Antibody Fv design against a DUF2249 domain-containing protein

The surface this binder covers is mostly helical, mixing aromatic and small nonpolar side chains with polar and acidic ones. It belongs to a DUF2249 domain-containing protein from Rhodospirillales. All structures and outcomes here are computed predictions, and none is an experimental measurement.

Target sequence: MPQATSHSTESIVDVRTLVPAQRHAKIFELVNGLAPGASFILVNDHDPKPLYYQLEAEYPKQFTWTYVERGPEVWRVAIGKIAQAA

Starting Fv: VH: QVQLVQSGAEVKKPGSSVKVSCKASGGNILYLGISWVRQAPGQGLEWMGGILPFYGEANYAQKFQGRVTITADESTSTAYMELSSLRSEDTAVYYCARLSFRRRALDFWGQGTLVTVSS VL: DIQMTQSPSSLSASVGDRVTITCRASQSISSKLNWYQQKPGKAPKLLIYAASKLQSGVPSRFSGSGSGTDFTLTISSLQPEDFATYYCQQYYSEPLTFGQGTKVEIK

Binder residues carry the prefix VH or VL, and numbering runs sequentially along each chain, without an antibody numbering scheme. At the start, VH Y31 lies against target Y53, while CDR-H2 covers target P20, A21, H24 and P50. CDR-H3 spans a patch that includes target F28, N32 and E58. Each step mutates the incumbent, the best design so far, and its mutations carry forward only if the variant ranks higher.

1. VH L52I/F54V ranks higher than the start and becomes the incumbent. Both positions lie in CDR-H2. The leucine touches target A21, whereas the isoleucine, branched closer to the backbone, rests against target H24. Valine keeps the phenylalanine's contact with target P50, so that contact does not need an aromatic ring. Meanwhile VH F101 loses target A25, and the backbone of VH R102 loses its hydrogen bond to target E58. Compact, branched side chains may seat the loop better, but neither mutation can be credited alone.

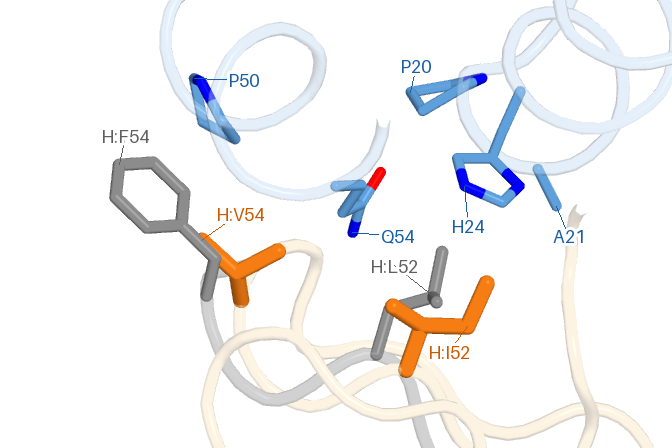
VH L52I/F54V near target A21, H24 and P50, with old side chains in gray, new ones in orange and target residues in blue. Each close-up shows one of several predicted models, with close polar atoms joined by dashes; some don't hold up in repeat predictions, and the text doesn't count them.

2. With VH F101V, predicted affinity is far lower. In the incumbent, this CDR-H3 phenylalanine lies against target H24, F28 and Q54, and its backbone hydrogen-bonds to target E58. The variant cannot be placed reliably on the target. Valine is hydrophobic too, but probably too short to bridge the surface that a broad, flat ring covers.

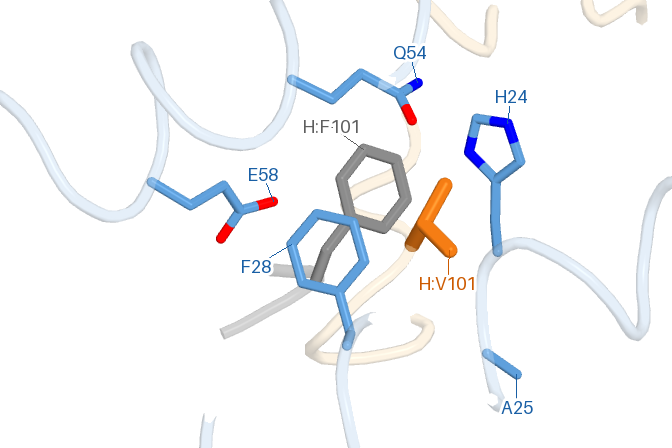
VH F101V beside target H24, F28, Q54 and E58.

3. VH S100R/R102L/D107S with VL K32Y ranks far lower. The incumbent uses VH S100 to hydrogen-bond to target E58, VH R102 to engage target N32, E58 and Y59, and VL K32 to form a salt bridge with target E29. VH D107 has no persistent contact. No convincing binding mode emerges for the variant, plausibly because so much polar pairing is disturbed at once.

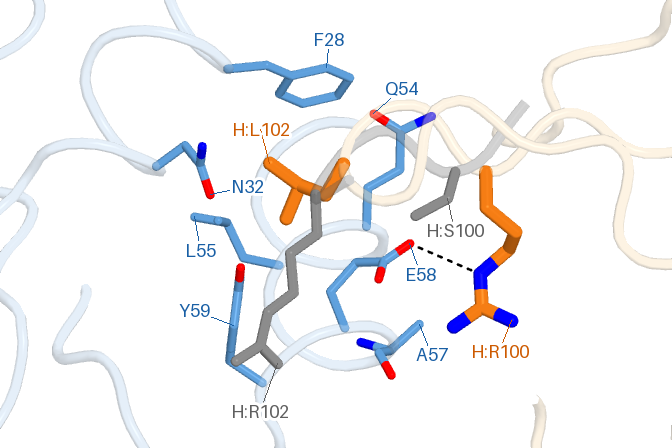
VH S100R/R102L with target F28, N32, E58 and Y59.

4. VH E57I leaves predicted affinity essentially unchanged, so the incumbent stays. This CDR-H2 glutamate has no lasting contact in the incumbent, while isoleucine reaches target P20 and A21. A nonpolar side chain suits proline and alanine, yet an added contact need not improve the design as a whole.

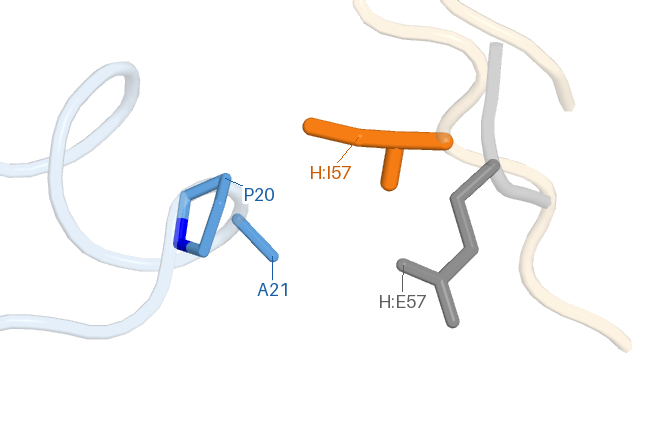
VH E57I next to target P20 and A21.

5. VH A58T ranks lower and is dropped. Neither alanine nor threonine at this CDR-H2 position holds a contact with the target, although neighboring VH E57 now touches target A21. The contacts do not explain the decline.

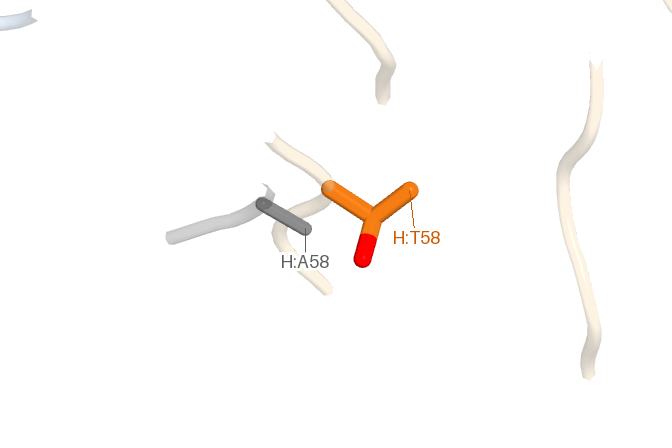
VH A58T, with no target residue close enough to draw.

6. For VH V54N/S100N, predicted affinity is much lower. The incumbent's valine sits on target P50 and its serine bonds to target E58, but the variant's placement is uncertain. Asparagine may be too polar for the proline surface, or too long to reproduce the serine's hydrogen bond. This step cannot separate those possibilities.

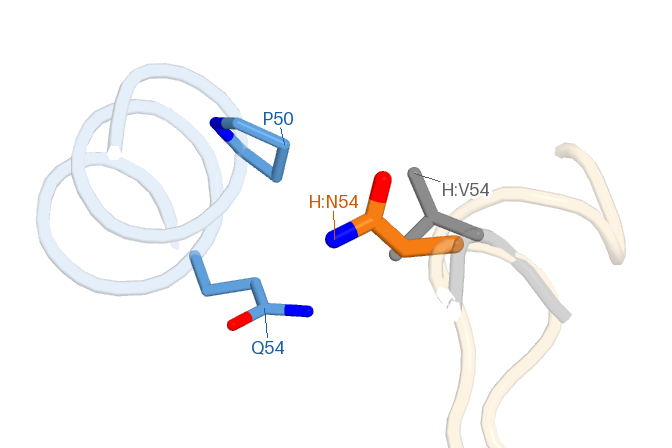
VH V54N, laid onto the earlier design's pose, near target P50 and Q54.

7. VH I52Q/R102W ranks far below the incumbent, and no dependable complex is predicted. Glutamine puts an amide where isoleucine meets target H24. Tryptophan substitutes a rigid ring system for a flexible arginine that lies along target E58 and Y59 and bonds to the backbone of the former. Either mismatch could be responsible.

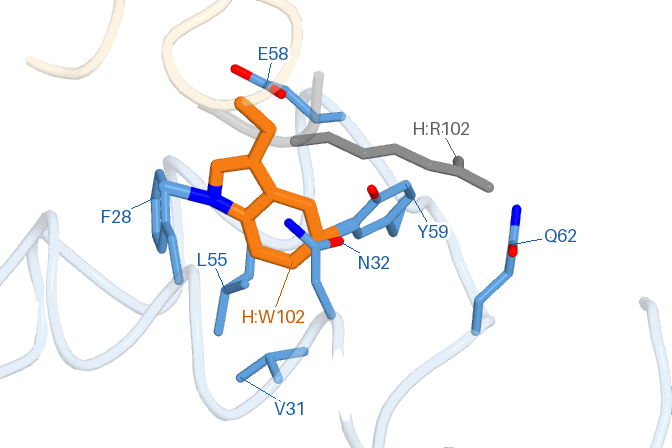
VH R102W among target F28, N32, E58, Y59 and Q62.

8. Combining VH S100Y/F101H/R104N with VL K32V gives far lower predicted affinity. The small serine facing target E58 becomes bulky, the ring against target F28 becomes more polar, and the charge that pairs with target E29 disappears. VH R104 only grazes target A25 beforehand. With no trustworthy structure for the variant, the cost of each mutation is unknown.

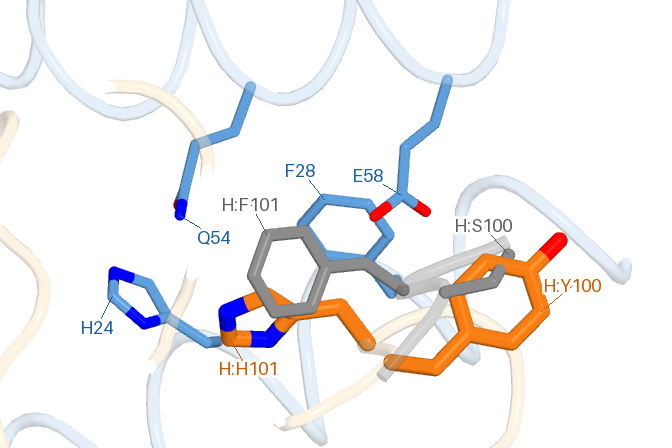
VH S100Y/F101H alongside target H24, F28, Q54 and E58.

9. VH I52L with VL S93T ranks much lower and has no settled position on the target. In the incumbent, VH I52 contacts target H24, while VL S93 in CDR-L3 has no regular partner. Leucine is accommodated in the starting design, so any penalty from its different branching probably depends on context, such as having valine at VH 54. The VL mutation may also contribute.

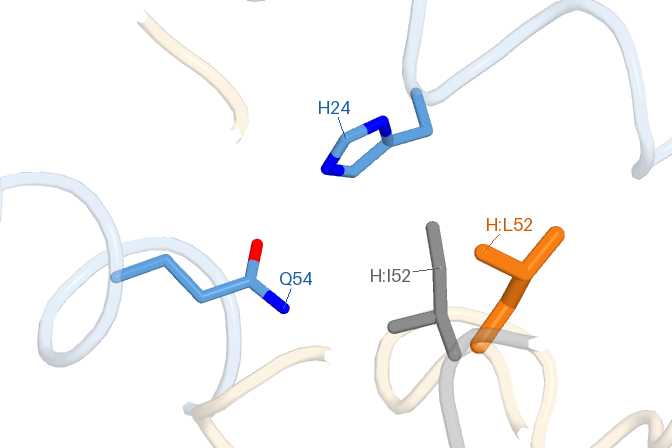
VH I52L beside target H24 and Q54.

10. Predicted affinity is far lower for VH I52P with VL K32S, and the binding geometry is unresolved. Proline replaces the side chain resting on target H24 and restricts the loop's backbone. Serine, short and uncharged, cannot maintain the CDR-L1 salt bridge to target E29. Every replacement of VL K32 so far fares badly, but always alongside other mutations, so the bridge's value remains an inference.

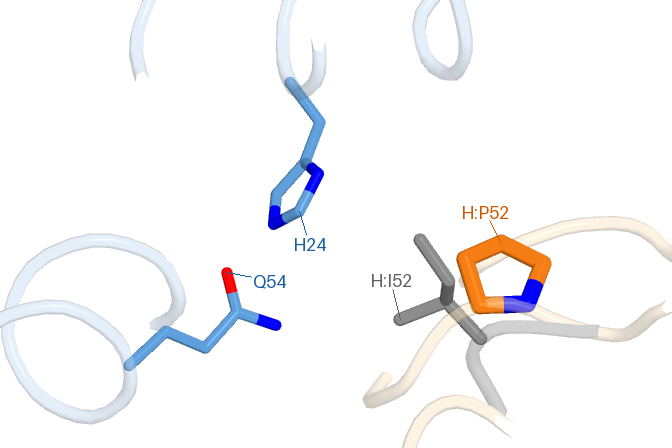
VH I52P, superimposed on the earlier design's pose, with target H24 and Q54.

11. VH S100M/F101L/R102H/R104S ranks far lower, with no credible arrangement of the complex. This rewrite of CDR-H3 removes the hydroxyl that bonds to target E58, the ring against target H24 and F28, and the arginine reaching target Y59. Leucine preserves hydrophobicity at VH 101 without the flat shape. The result agrees with step 2, though it does not isolate that position.

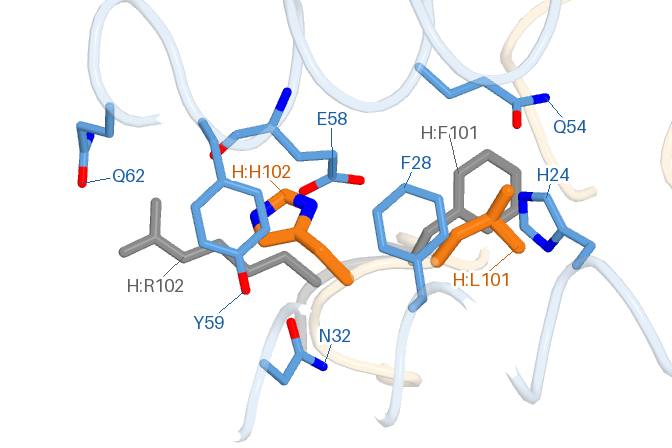
VH F101L/R102H, laid onto the earlier design's pose, near target H24, F28, E58 and Y59.

12. With VH V54I and VL E94S, predicted affinity is lower. The incumbent's valine touches target P50, and its CDR-L3 glutamate has no sustained contact. The variant is too uncertainly placed for new contacts to be read. Extra bulk in CDR-H2 or the loss of charge in VL might matter, but the cause remains open.

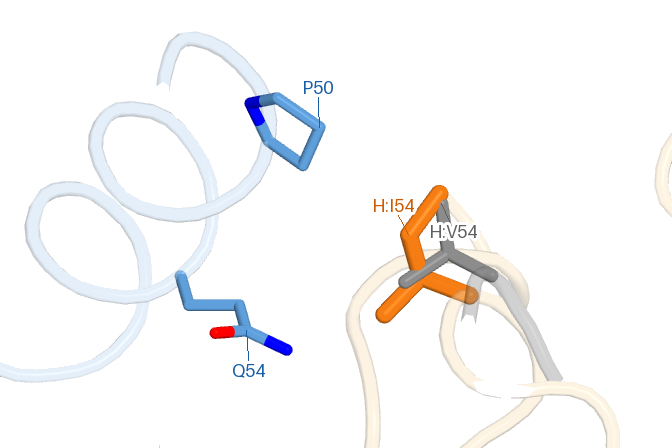
VH V54I next to target P50 and Q54.

13. VH L32H/E57I with VL K53S/Y91N ranks higher, and all four mutations carry forward. None of the replaced residues has a stable target contact. Now VH H32, in CDR-H1, lies against target E58, a reasonable partner for a polar ring, and VH I57 covers target P20 and A21. The new VL residues stay out of steady contact. Elsewhere, VH Y31 and VH Y55 gain packing against target Q54, and the backbone of VH F101 bonds to target N32. In exchange, VH Y31 and VH V54 leave target P50, and VH Y31 loses its backbone bond to target Q54. Since VH E57I alone is neutral in step 4, the gain probably involves the other mutations, with or without its help.

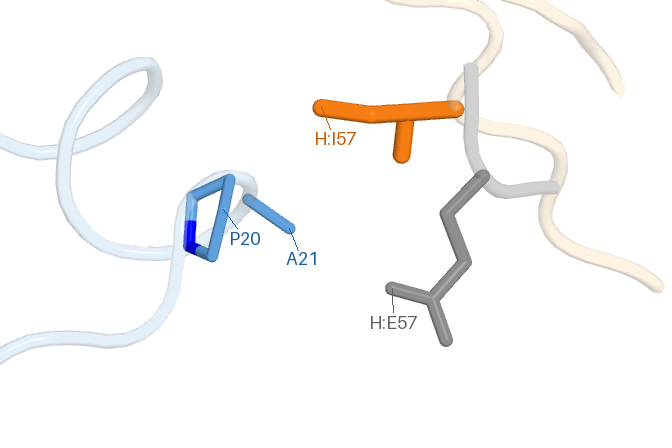
VH E57I with target P20 and A21.

14. VH R102L ranks far below the new incumbent. The arginine lies along target E58 and Y59, hydrogen-bonds to the backbone of target E58 and to target Q62, and bonds through its own backbone to target N32. The leucine variant has no reliable docked structure. Leucine offers nonpolar packing but lacks arginine's reach, charge and side-chain hydrogen bond donors, which likely matter on this polar patch.

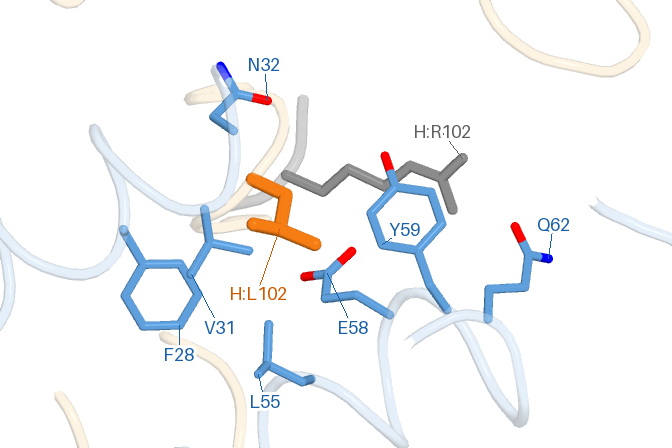
VH R102L among target N32, E58, Y59 and Q62.

15. VH I52V makes predicted affinity much lower. Isoleucine sits against target H24, whereas valine only brushes target H24 and Q54. Both side chains are hydrophobic and beta-branched, and they differ by just one methylene group. That extra length appears necessary to fill the space against the histidine.

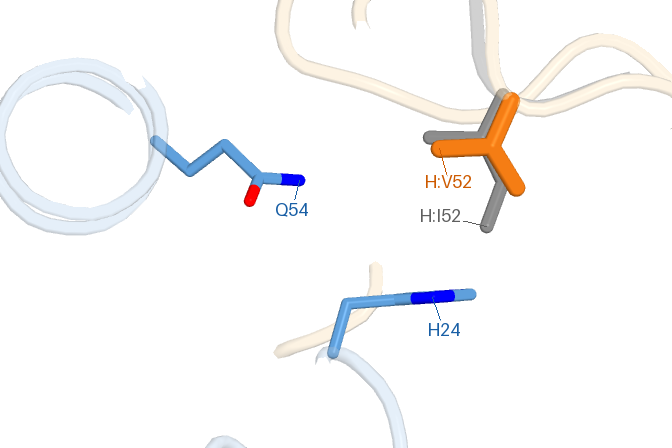
VH I52V near target H24 and Q54.

16. VH A58T ranks higher and joins the incumbent. The position still has no consistent target contact, but nearby VH Y55 gains a hydrogen bond to the backbone of target L51. The same mutation ranks lower in step 5, before the four mutations of step 13, including adjacent VH E57I. Threonine may therefore act indirectly, adjusting CDR-H2 in a way whose value depends on the surrounding sequence.

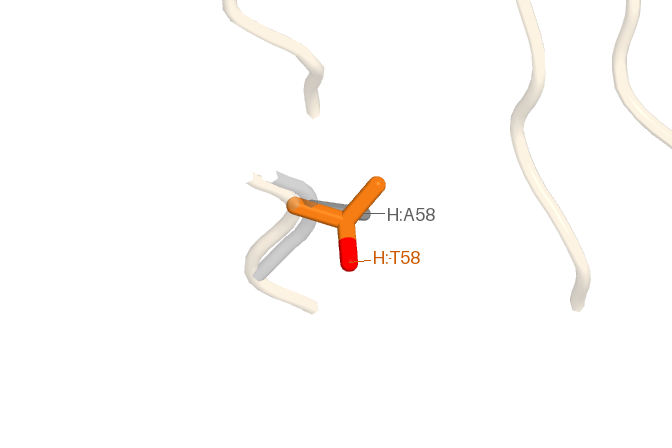
VH A58T, shown without target residues because none lies close enough.

17. For VH I52L/Y55R, predicted affinity is far lower. The incumbent's tyrosine nestles against target H24, P50 and Q54, with hydrogen bonds to target Q54 and the backbone of target L51. The variant yields no well-defined complex. Arginine can donate hydrogen bonds but probably cannot replace the ring's packing, and leucine may also disturb the fit against target H24.

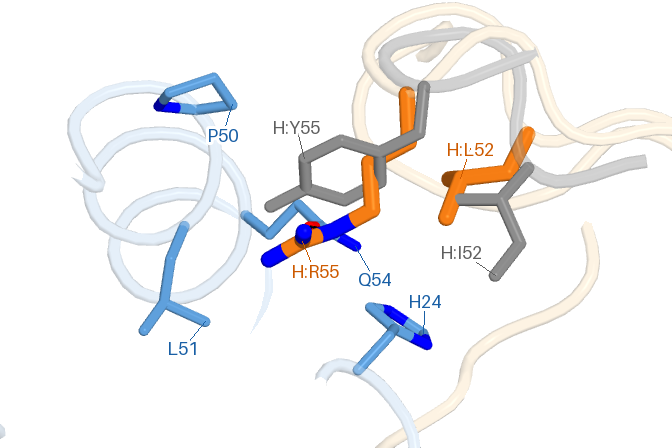
VH I52L/Y55R with target H24, P50, L51 and Q54.

The best design is the incumbent from step 16, which ranks far higher than the start and has a confidently predicted interface. It carries VH L32H/L52I/F54V/E57I/A58T and VL K53S/Y91N.

Final Fv: VH: QVQLVQSGAEVKKPGSSVKVSCKASGGNILYHGISWVRQAPGQGLEWMGGIIPVYGITNYAQKFQGRVTITADESTSTAYMELSSLRSEDTAVYYCARLSFRRRALDFWGQGTLVTVSS VL: DIQMTQSPSSLSASVGDRVTITCRASQSISSKLNWYQQKPGKAPKLLIYAASSLQSGVPSRFSGSGSGTDFTLTISSLQPEDFATYYCQQNYSEPLTFGQGTKVEIK

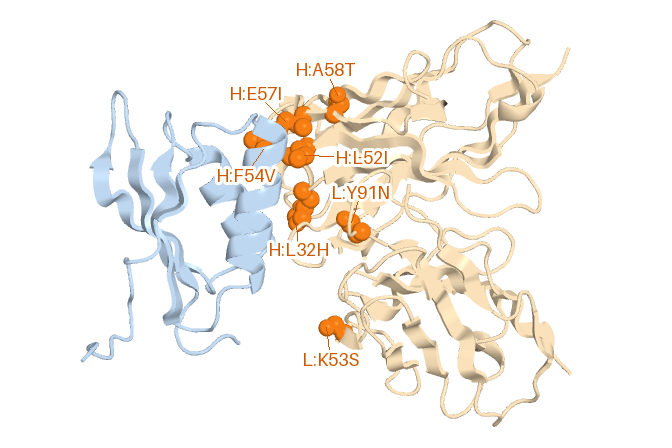
The whole final complex, with the target in pale blue, the binder in pale orange and side chains that differ from the start as orange spheres.

Against this target, the predictions favor an interface carried by CDR-H3 and CDR-H2. Single mutations give the clearest support to a broad aromatic ring at VH 101 against target H24 and F28, arginine at VH 102 along target E58, Y59 and Q62, and isoleucine at VH 52 against target H24. Contacts and combined mutations suggest, less firmly, a small hydroxyl at VH 100 and histidine at VH 32 for target E58, tyrosines at VH 31 and VH 55 with a compact valine at VH 54 around target Q54, and lysine at VL 32 for target E29. Isoleucine at VH 57 fits target P20 and A21 but brings no gain alone, and threonine at VH 58 helps only in the later background. The predictions argue against shrinking VH 52 or VH 101, trading the arginine at VH 102 for a purely nonpolar side chain, and replacing several CDR-H3 contact residues at once.